A tryptophan at the end of a helix, just where the chain passes into a loop, was the most distinctive residue of the site studied on a DUF6082 family protein from Streptomyces. The surface around it was largely helical and rich in aromatic and aliphatic side chains. All structures and binding effects described here were computational predictions, and none was measured.

The target sequence was: MKTSLAVLGLVAVGAVQIAQKERHQRQTTEIAVARIHQDWLTHLTTHPNLAVLWAPKDLDAQQYVELLNANQQISSLGLRHRLGLARGQRLSYLATYLMGREHCRRYWQRFGAFREEEALGEKSREHFHEVMNDAYMAQQERKPADA

The starting design, a minibinder of 94 residues, was: MAKEKLKEMAEKIAKMSEEQKIKLLEKHGSKKMPLFLLSIQIGKKEGIIPKDVKNPFEELLELAAASEENIEKLLSDEETLEEFMKALDETKKN

Co-folded model of the target and the binder:
């Protein structure tokens, strides 16, 4: 008795549908996490009394808020990359744009190594970090003789 | 007193899945994030939450770690503490 090819085809379709559902759930989770993260950072940057309580000892509230703004922009690009919305040359362009901003360079100087450690073991996050770090290093090599 | 409340919150958080933690914060917004992060921080320090367990938003603890001396001020709002404890119980129920 021949095992039906239709049965094998249904099993293969079911496996693909399960994998697609899992990918969708991961993306939905990533978006929810990013929304909560952005809402918290926005809350901090718009409530100075709270920002003062969270700021590290070596930073005043304004310096802290600038790092939070950089965190928001860099994390947003990282999410777009993980969702497939910013890749290749577009990712490199946007990374270069962000690293052209001083507060983003200050953020990367302080937290870039820490973000590298957090990215280990996940290829998409490792690649994002590489692109951001390359853009950071390229900006550090630019030394305008004047404004 | 505030430390004992944080330990109790940490015990509840230690039993939550990643999805439950995300739902808690989706539902209760950024106003509960301070208590969530402080509870994780204390829970890891006291051994209630395993140090090798990654929690959502844990990267924010690196930004906030230097403000530990302000913990007492962050915990002075008893109404917010009670709301957060109630939210933890409701989320665990699901």
């Amino acid at each position: 008795m021949k095992t039906s090819l239709a049965v094998l085809g249904l099993v293969a379709v079911g496996a693909v549908q399960i994998a697609q559902k899992e990918r969708h759930q991961r993306q939905t989770t990533e978006i929810a996490v990013a929304r909560i993260h952005q809402d918290w950072l926005t809350h901090l940057t718009t409530h100075p009394n709270l920002a003062v309580l969270w700021a590290p000892k070596d930073l005043d509230a304004q310096q802290y808020v600038e790092l939070l703004n950089a965190n928001q922009q860099i994390s947003s690009l990282g999410l777009r990359h993980r969702l497939g919305l910013a890749r290749g040359q577009r990712l490199s362009y946007l990374a270069t744009y962000l690293m052209g901003r001083e507060h983003c360079r200050r953020y990367w100087q302080r937290f870039g190594a820490f973000r590298e450690e957090e990215a280990l073991g996940e290829k998409s996050r490792e690649h994002f970090h590489e692109v951001m770090n390359d853009a950071y290093m390229a900006q550090q090599e630019r030394k305008p003789a004047d404004a | 007193m505030a430390k004992e409340k944080l330990k109790e919150m940490a015990e509840k958080i230690a039993k939550m899945s990643e999805e439950q933690k995300i739902k808690l914060l989706e539902k209760h917004g950024s106003k509960k994030m301070p208590l969530f992060l402080l509870s994780i921080q204390i829970g890891k320090k006291e051994g209630i939450i395993p140090k090798d367990v990654k929690n959502p938003f844990e990267e924010l603890l690196e930004l906030a770690a230097a403000s530990e001396e302000n913990i007492e001020k962050l915990l002075s709002d008893e109404e917010t503490l009670e709301e957060f404890m109630k939210a933890l119980d409701e989320t665990k129920k699901n």

Each design was made from, and compared with, the best obtained up to that point, termed the parent. All substitutions were in the binder.

With Leu74Ala, predicted binding held about steady, and the parent was kept. In binder helix 5, the leucine had rested against target Leu53 and Trp54, whereas alanine made no consistent contact. This patch of hydrophobic packing therefore appeared dispensable.

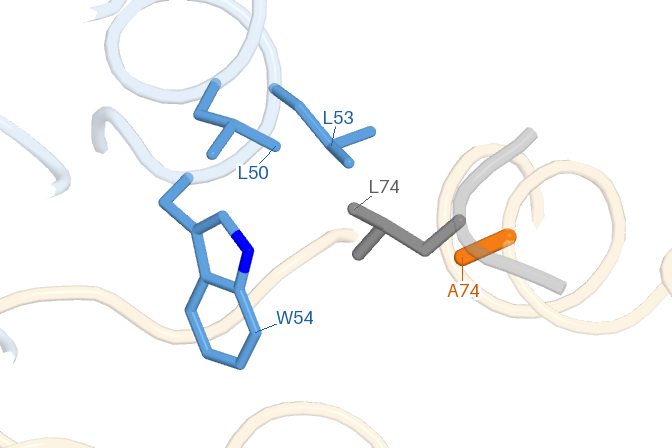
Leu74Ala, with the old side chain in gray, the new one in orange, and target Leu50, Leu53 and Trp54 in blue. In every panel, a dashed line is a polar contact in that particular model; the text goes by what most predictions agree on, which may be fewer bonds.

In the Leu25His variant, predicted recognition of the target was poorer. Leu25, in binder helix 2, had packed against target Ile36, but the variant could not be placed reliably on the target. A polar imidazole was presumably a poor partner for an aliphatic surface.

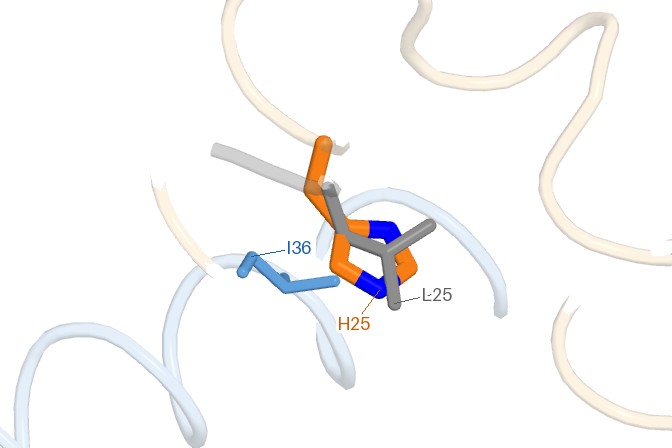
Leu25His beside target Ile36.

When Leu25Arg and Glu62Pro were modeled together, the complex was greatly destabilized, and no dependable binding mode emerged. Arginine introduced a charge where leucine had met target Ile36. Proline, which lacks a backbone amide hydrogen, may have disturbed binder helix 4, where glutamate had lain against target Phe114. The effects could not be separated.

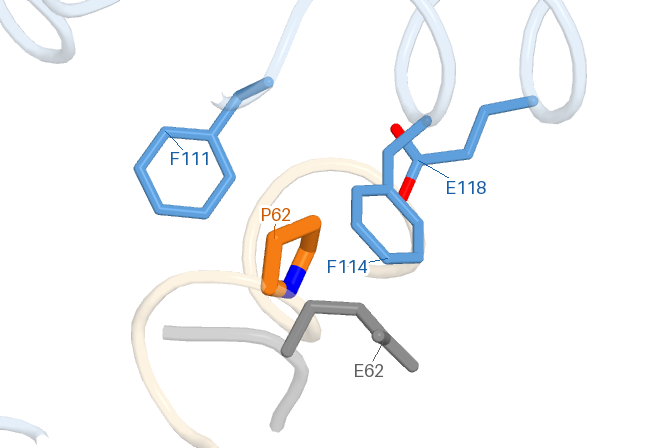
Glu62Pro with target Phe111, Phe114 and Glu118.

With Leu25Ala and Leu63Met, predicted binding deteriorated sharply, leaving the binder's placement uncertain. Alanine shortened the side chain that had reached target Ile36, while a flexible methionine replaced the helix 4 leucine seated against target Leu68 and Phe111. Either substitution could have loosened the fit, and neither was retained.

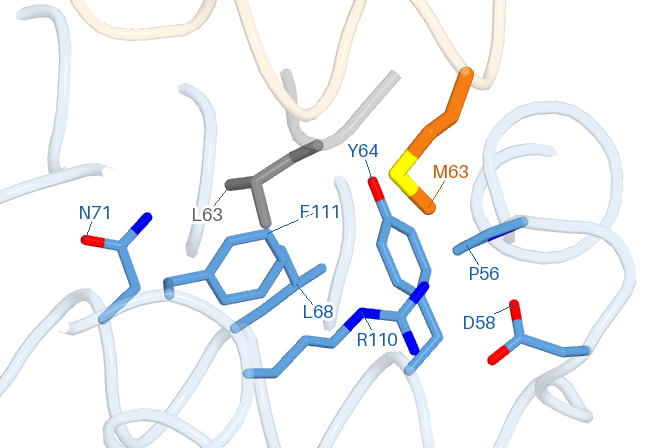
Leu63Met, superimposed on the parent's pose, among target residues including Tyr64, Leu68, Asn71 and Phe111.

In the Glu62Leu variant, predicted recognition of the target was better, and this design became the parent. Glutamate had contacted target Phe114, whereas leucine engaged Phe111 as well. An uncharged side chain probably suited this aromatic patch better than a carboxylate, which is costly to withdraw from water.

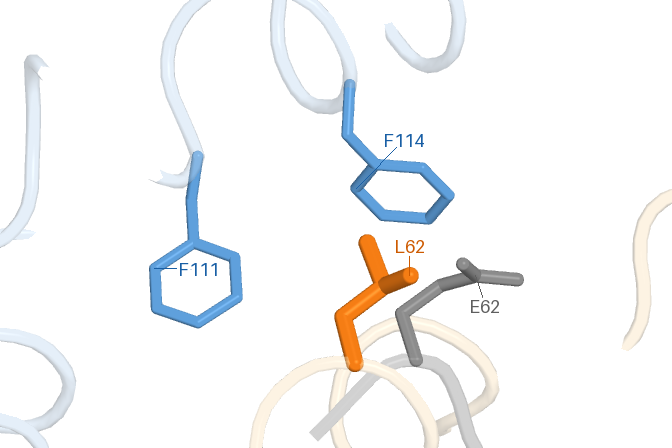
Glu62Leu beside target Phe111 and Phe114.

When Leu37Val was modeled, the complex was strongly destabilized. Leu37, in binder helix 3, had leaned on target Trp54, and the variant had no trustworthy pose. Valine is shorter, branches at the beta carbon and is less favorable in helices, so it may have compromised both the contact and its supporting helix.

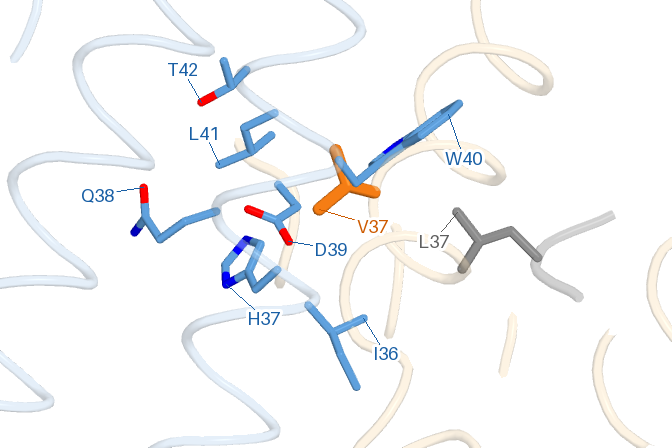
Leu37Val, superimposed on the parent's pose, with the target segment from Ile36 to Thr42.

With Ser30Asn and Leu62Gln, predicted binding improved, and both substitutions were carried forward. In binder helix 3, Asn30 preserved the serine's contact with target His43, while also packing against target Trp40 and hydrogen bonding to its backbone. Gln62 remained against target Phe111 and Phe114, and binder Leu63 gained contact with target Tyr107. The new hydrogen bond was a plausible source of the improvement, although neither substitution was tested alone.

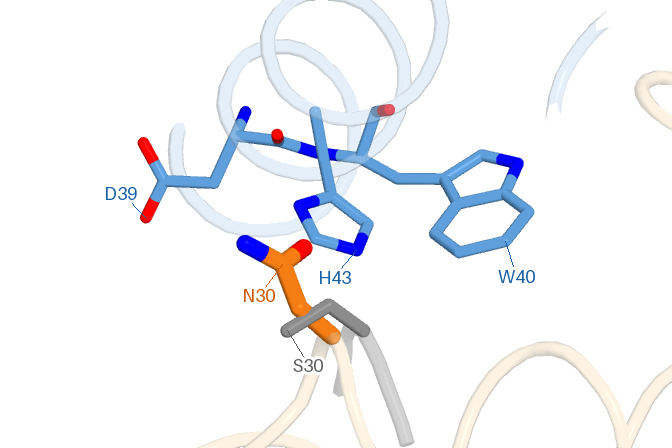
Ser30Asn with target Asp39, Trp40 and His43.

In the Leu38Met variant, predicted recognition was essentially intact, and the parent stood. The helix 3 leucine had contacted target Trp54, which methionine did not consistently reach, while binder Lys54 gained packing against target Glu118. Position 38 seemed more forgiving than its neighbor at 37.

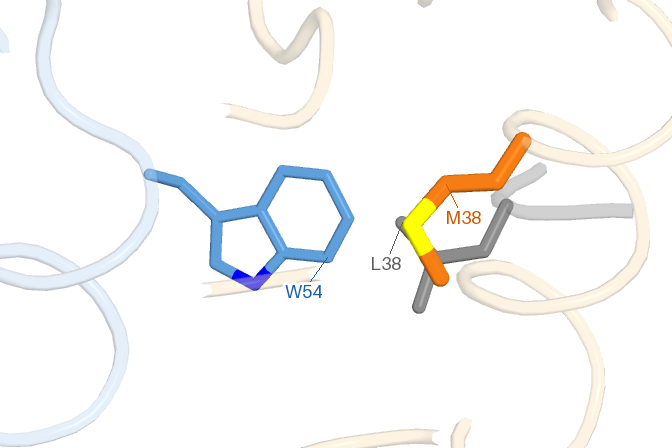
Leu38Met near target Trp54.

When Ile42Glu was modeled, the complex was largely unaffected, and the substitution was not adopted. Neither side chain at this helix 3 position made lasting contact with the target, which probably explained why a charge was tolerated. Binder Leu63 lost its contact with target Tyr107 at no evident cost.

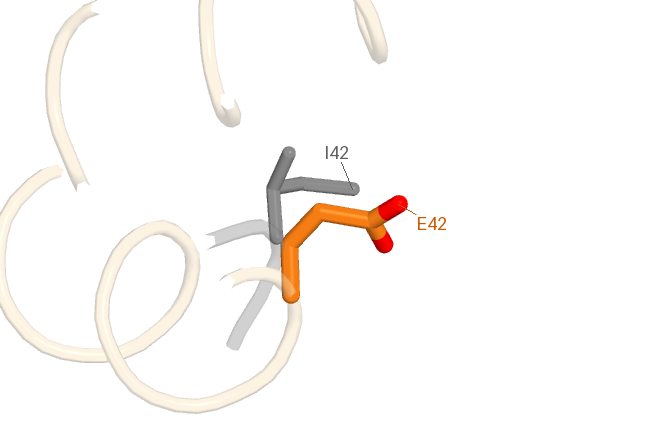
Ile42Glu, with no target residue near enough to be drawn.

With Ala65Met, predicted binding stayed near that of the parent, which was retained. Alanine, in the binder loop after helix 4, only grazed target Trp54, and methionine did the same. The added hydrophobic length apparently found nothing further to bury.

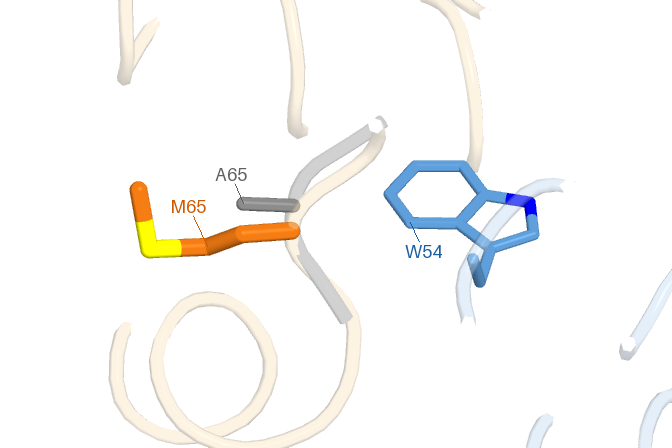
Ala65Met near target Trp54.

In the Leu60Lys variant, predicted recognition of the target was poorer. Leu60 had extended from binder helix 4 to target His37, Trp40 and Leu41, whereas lysine found no stable partner. Binder Glu59 also parted from target Phe114, and binder Leu63 lost its packing against target Leu68 and its backbone hydrogen bond to target Tyr64. These wider losses suggested that the binder had shifted to keep a charge out of a largely nonpolar site.

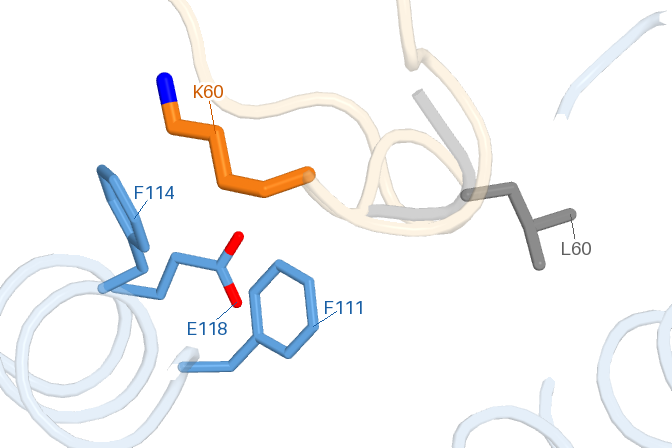
Leu60Lys, with the parent superimposed on the new pose, near target Phe111, Phe114 and Glu118.

When Lys54Asn and Gln62Ile were modeled together, the complex was severely destabilized, and its geometry became uncertain. Lys54, in a binder loop, had hydrogen bonded to the backbone of target Glu118, and Gln62 had lain against target Phe111 and Phe114. Asparagine may have been too short to keep that bond, or beta-branched isoleucine may have fitted badly where leucine and glutamine had been accepted.

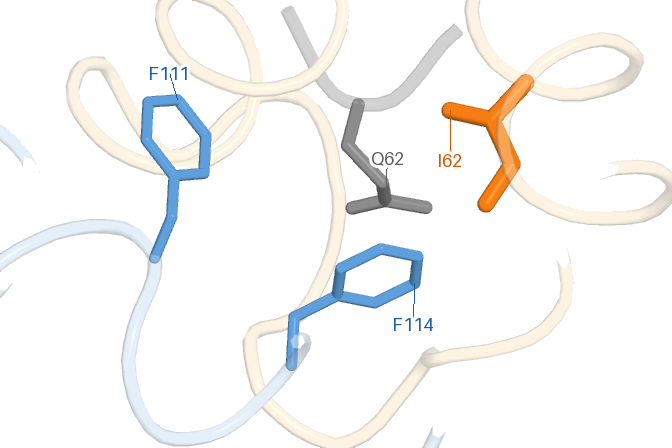
Gln62Ile, superimposed on the parent's pose, with target Phe111 and Phe114.

With Ala65Tyr, predicted binding held roughly steady, and the parent was unchanged. Like alanine and methionine, tyrosine merely brushed target Trp54. Placing an aromatic ring near the indole was evidently not enough to produce useful stacking.

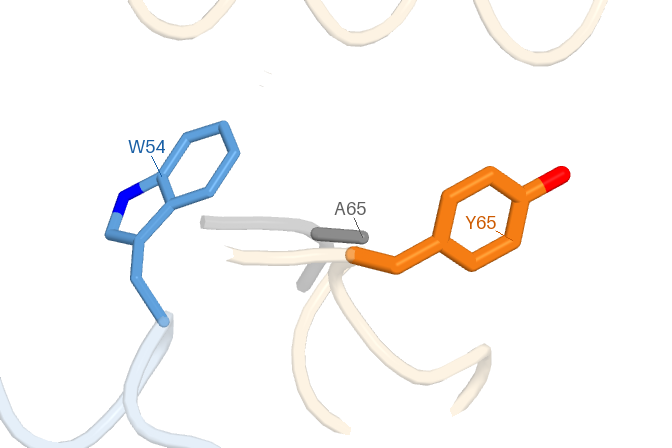
Ala65Tyr near target Trp54.

In the Glu26Trp variant, predicted recognition was about the same, and glutamate was kept. From binder helix 2, it had only skimmed target Ala32 and Ile36, whereas tryptophan packed against both and against target Arg35. The contacts did not explain why this broader footprint brought no benefit.

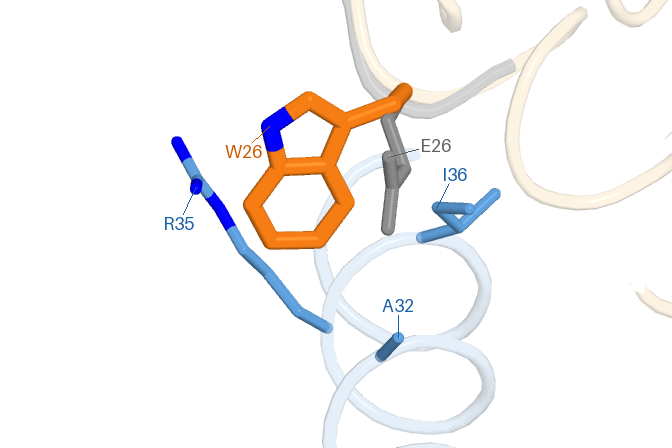
Glu26Trp with target Ala32, Arg35 and Ile36.

When Glu59Leu was modeled, the complex was greatly destabilized, and no reliable arrangement was found. Glu59, in binder helix 4, had rested against target Phe114, a contact that leucine might have been expected to preserve. That packing alone did not account for the result, which suggested a polar role for the carboxylate.

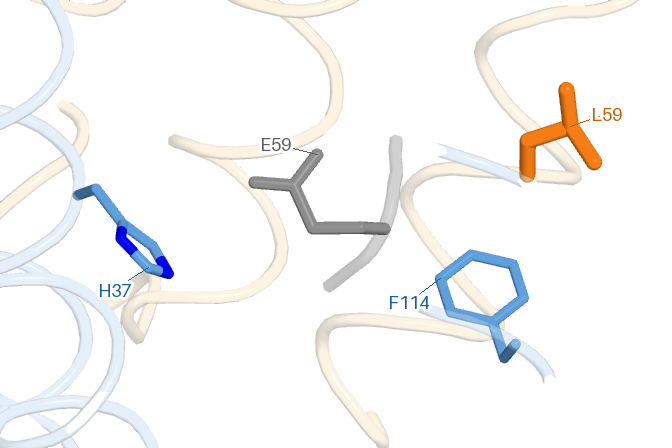
Glu59Leu, superimposed on the parent's pose, with target His37 and Phe114.

With Ala65Gly, predicted binding improved, and this design became the parent. Where alanine had scarcely reached target Trp54, binder Gly65 and Ala66 now formed main-chain hydrogen bonds with its backbone. Binder Gln62 also gained a hydrogen bond to target Tyr107, while binder Phe57, Glu59 and Leu63 lost packing against target His37, Phe114 and Tyr107, respectively. Glycine probably allowed a loop conformation, or a closeness of approach, that alanine, methionine and tyrosine all disfavored.

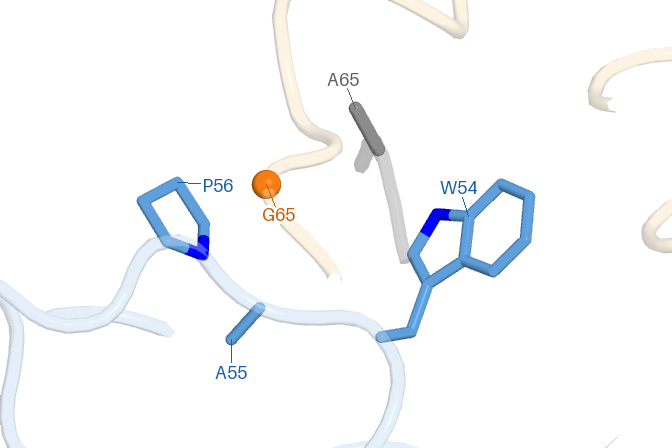
Ala65Gly with target Trp54, Ala55 and Pro56.

In the Leu60Ile variant, predicted recognition was far poorer, and leucine was retained. Isoleucine still met target His37 and Trp40 but no longer reached Leu41. Binder Gln62 lost its hydrogen bond to target Tyr107, and binder Ala66 lost both its backbone bond and its packing with target Trp54, although binder Asn70 gained a hydrogen bond to the backbone of target Leu53. Moving the side-chain branch toward the backbone appeared sufficient to unsettle the adjoining interface.

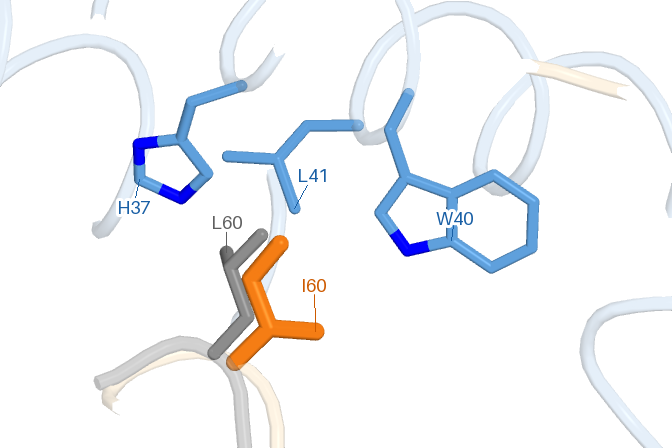
Leu60Ile with target His37, Trp40 and Leu41.

The best design overall carried Ser30Asn, Glu62Gln (reached by way of leucine) and Ala65Gly. It was predicted to bind far better than the starting design, and its interface was modeled with confidence.

Its sequence was: MAKEKLKEMAEKIAKMSEEQKIKLLEKHGNKKMPLFLLSIQIGKKEGIIPKDVKNPFEELLQLAGASEENIEKLLSDEETLEEFMKALDETKKN

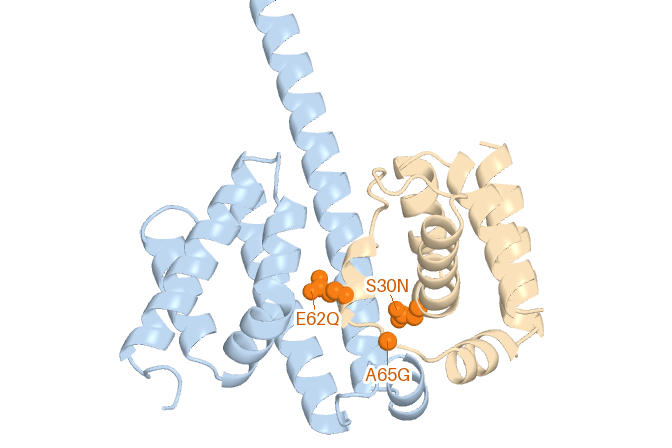
The final complex, with the target in pale blue, the binder in pale orange, and the side chains that differ from the starting design as orange spheres.

Taken together, the predictions favored a closely fitted hydrophobic core, with binder Leu60 against target His37, Trp40 and Leu41, binder Leu37 against target Trp54, and binder Leu25 against target Ile36. Binder Leu63 packed against target Leu68, Asn71 and Phe111, and binder Lys54 bonded to the backbone of target Glu118, although neither was varied alone. Around this core, the models preferred glutamate at binder position 59, which in the final complex hydrogen bonded to target His37, and an uncharged leucine or glutamine at position 62, facing target Phe111 and Phe114. They also favored hydrogen bonds to the target backbone, at Trp54 through a glycine at binder position 65 and, less certainly, at Trp40 through an asparagine at binder position 30.

The predictions argued against histidine at binder position 25, lysine at 60 and leucine at 59, and against even the seemingly conservative beta-branched replacements at 37 and 60. They offered no reward for extra bulk at 26 or 65, and were largely indifferent to the substitutions tried at 38, 42 and 74.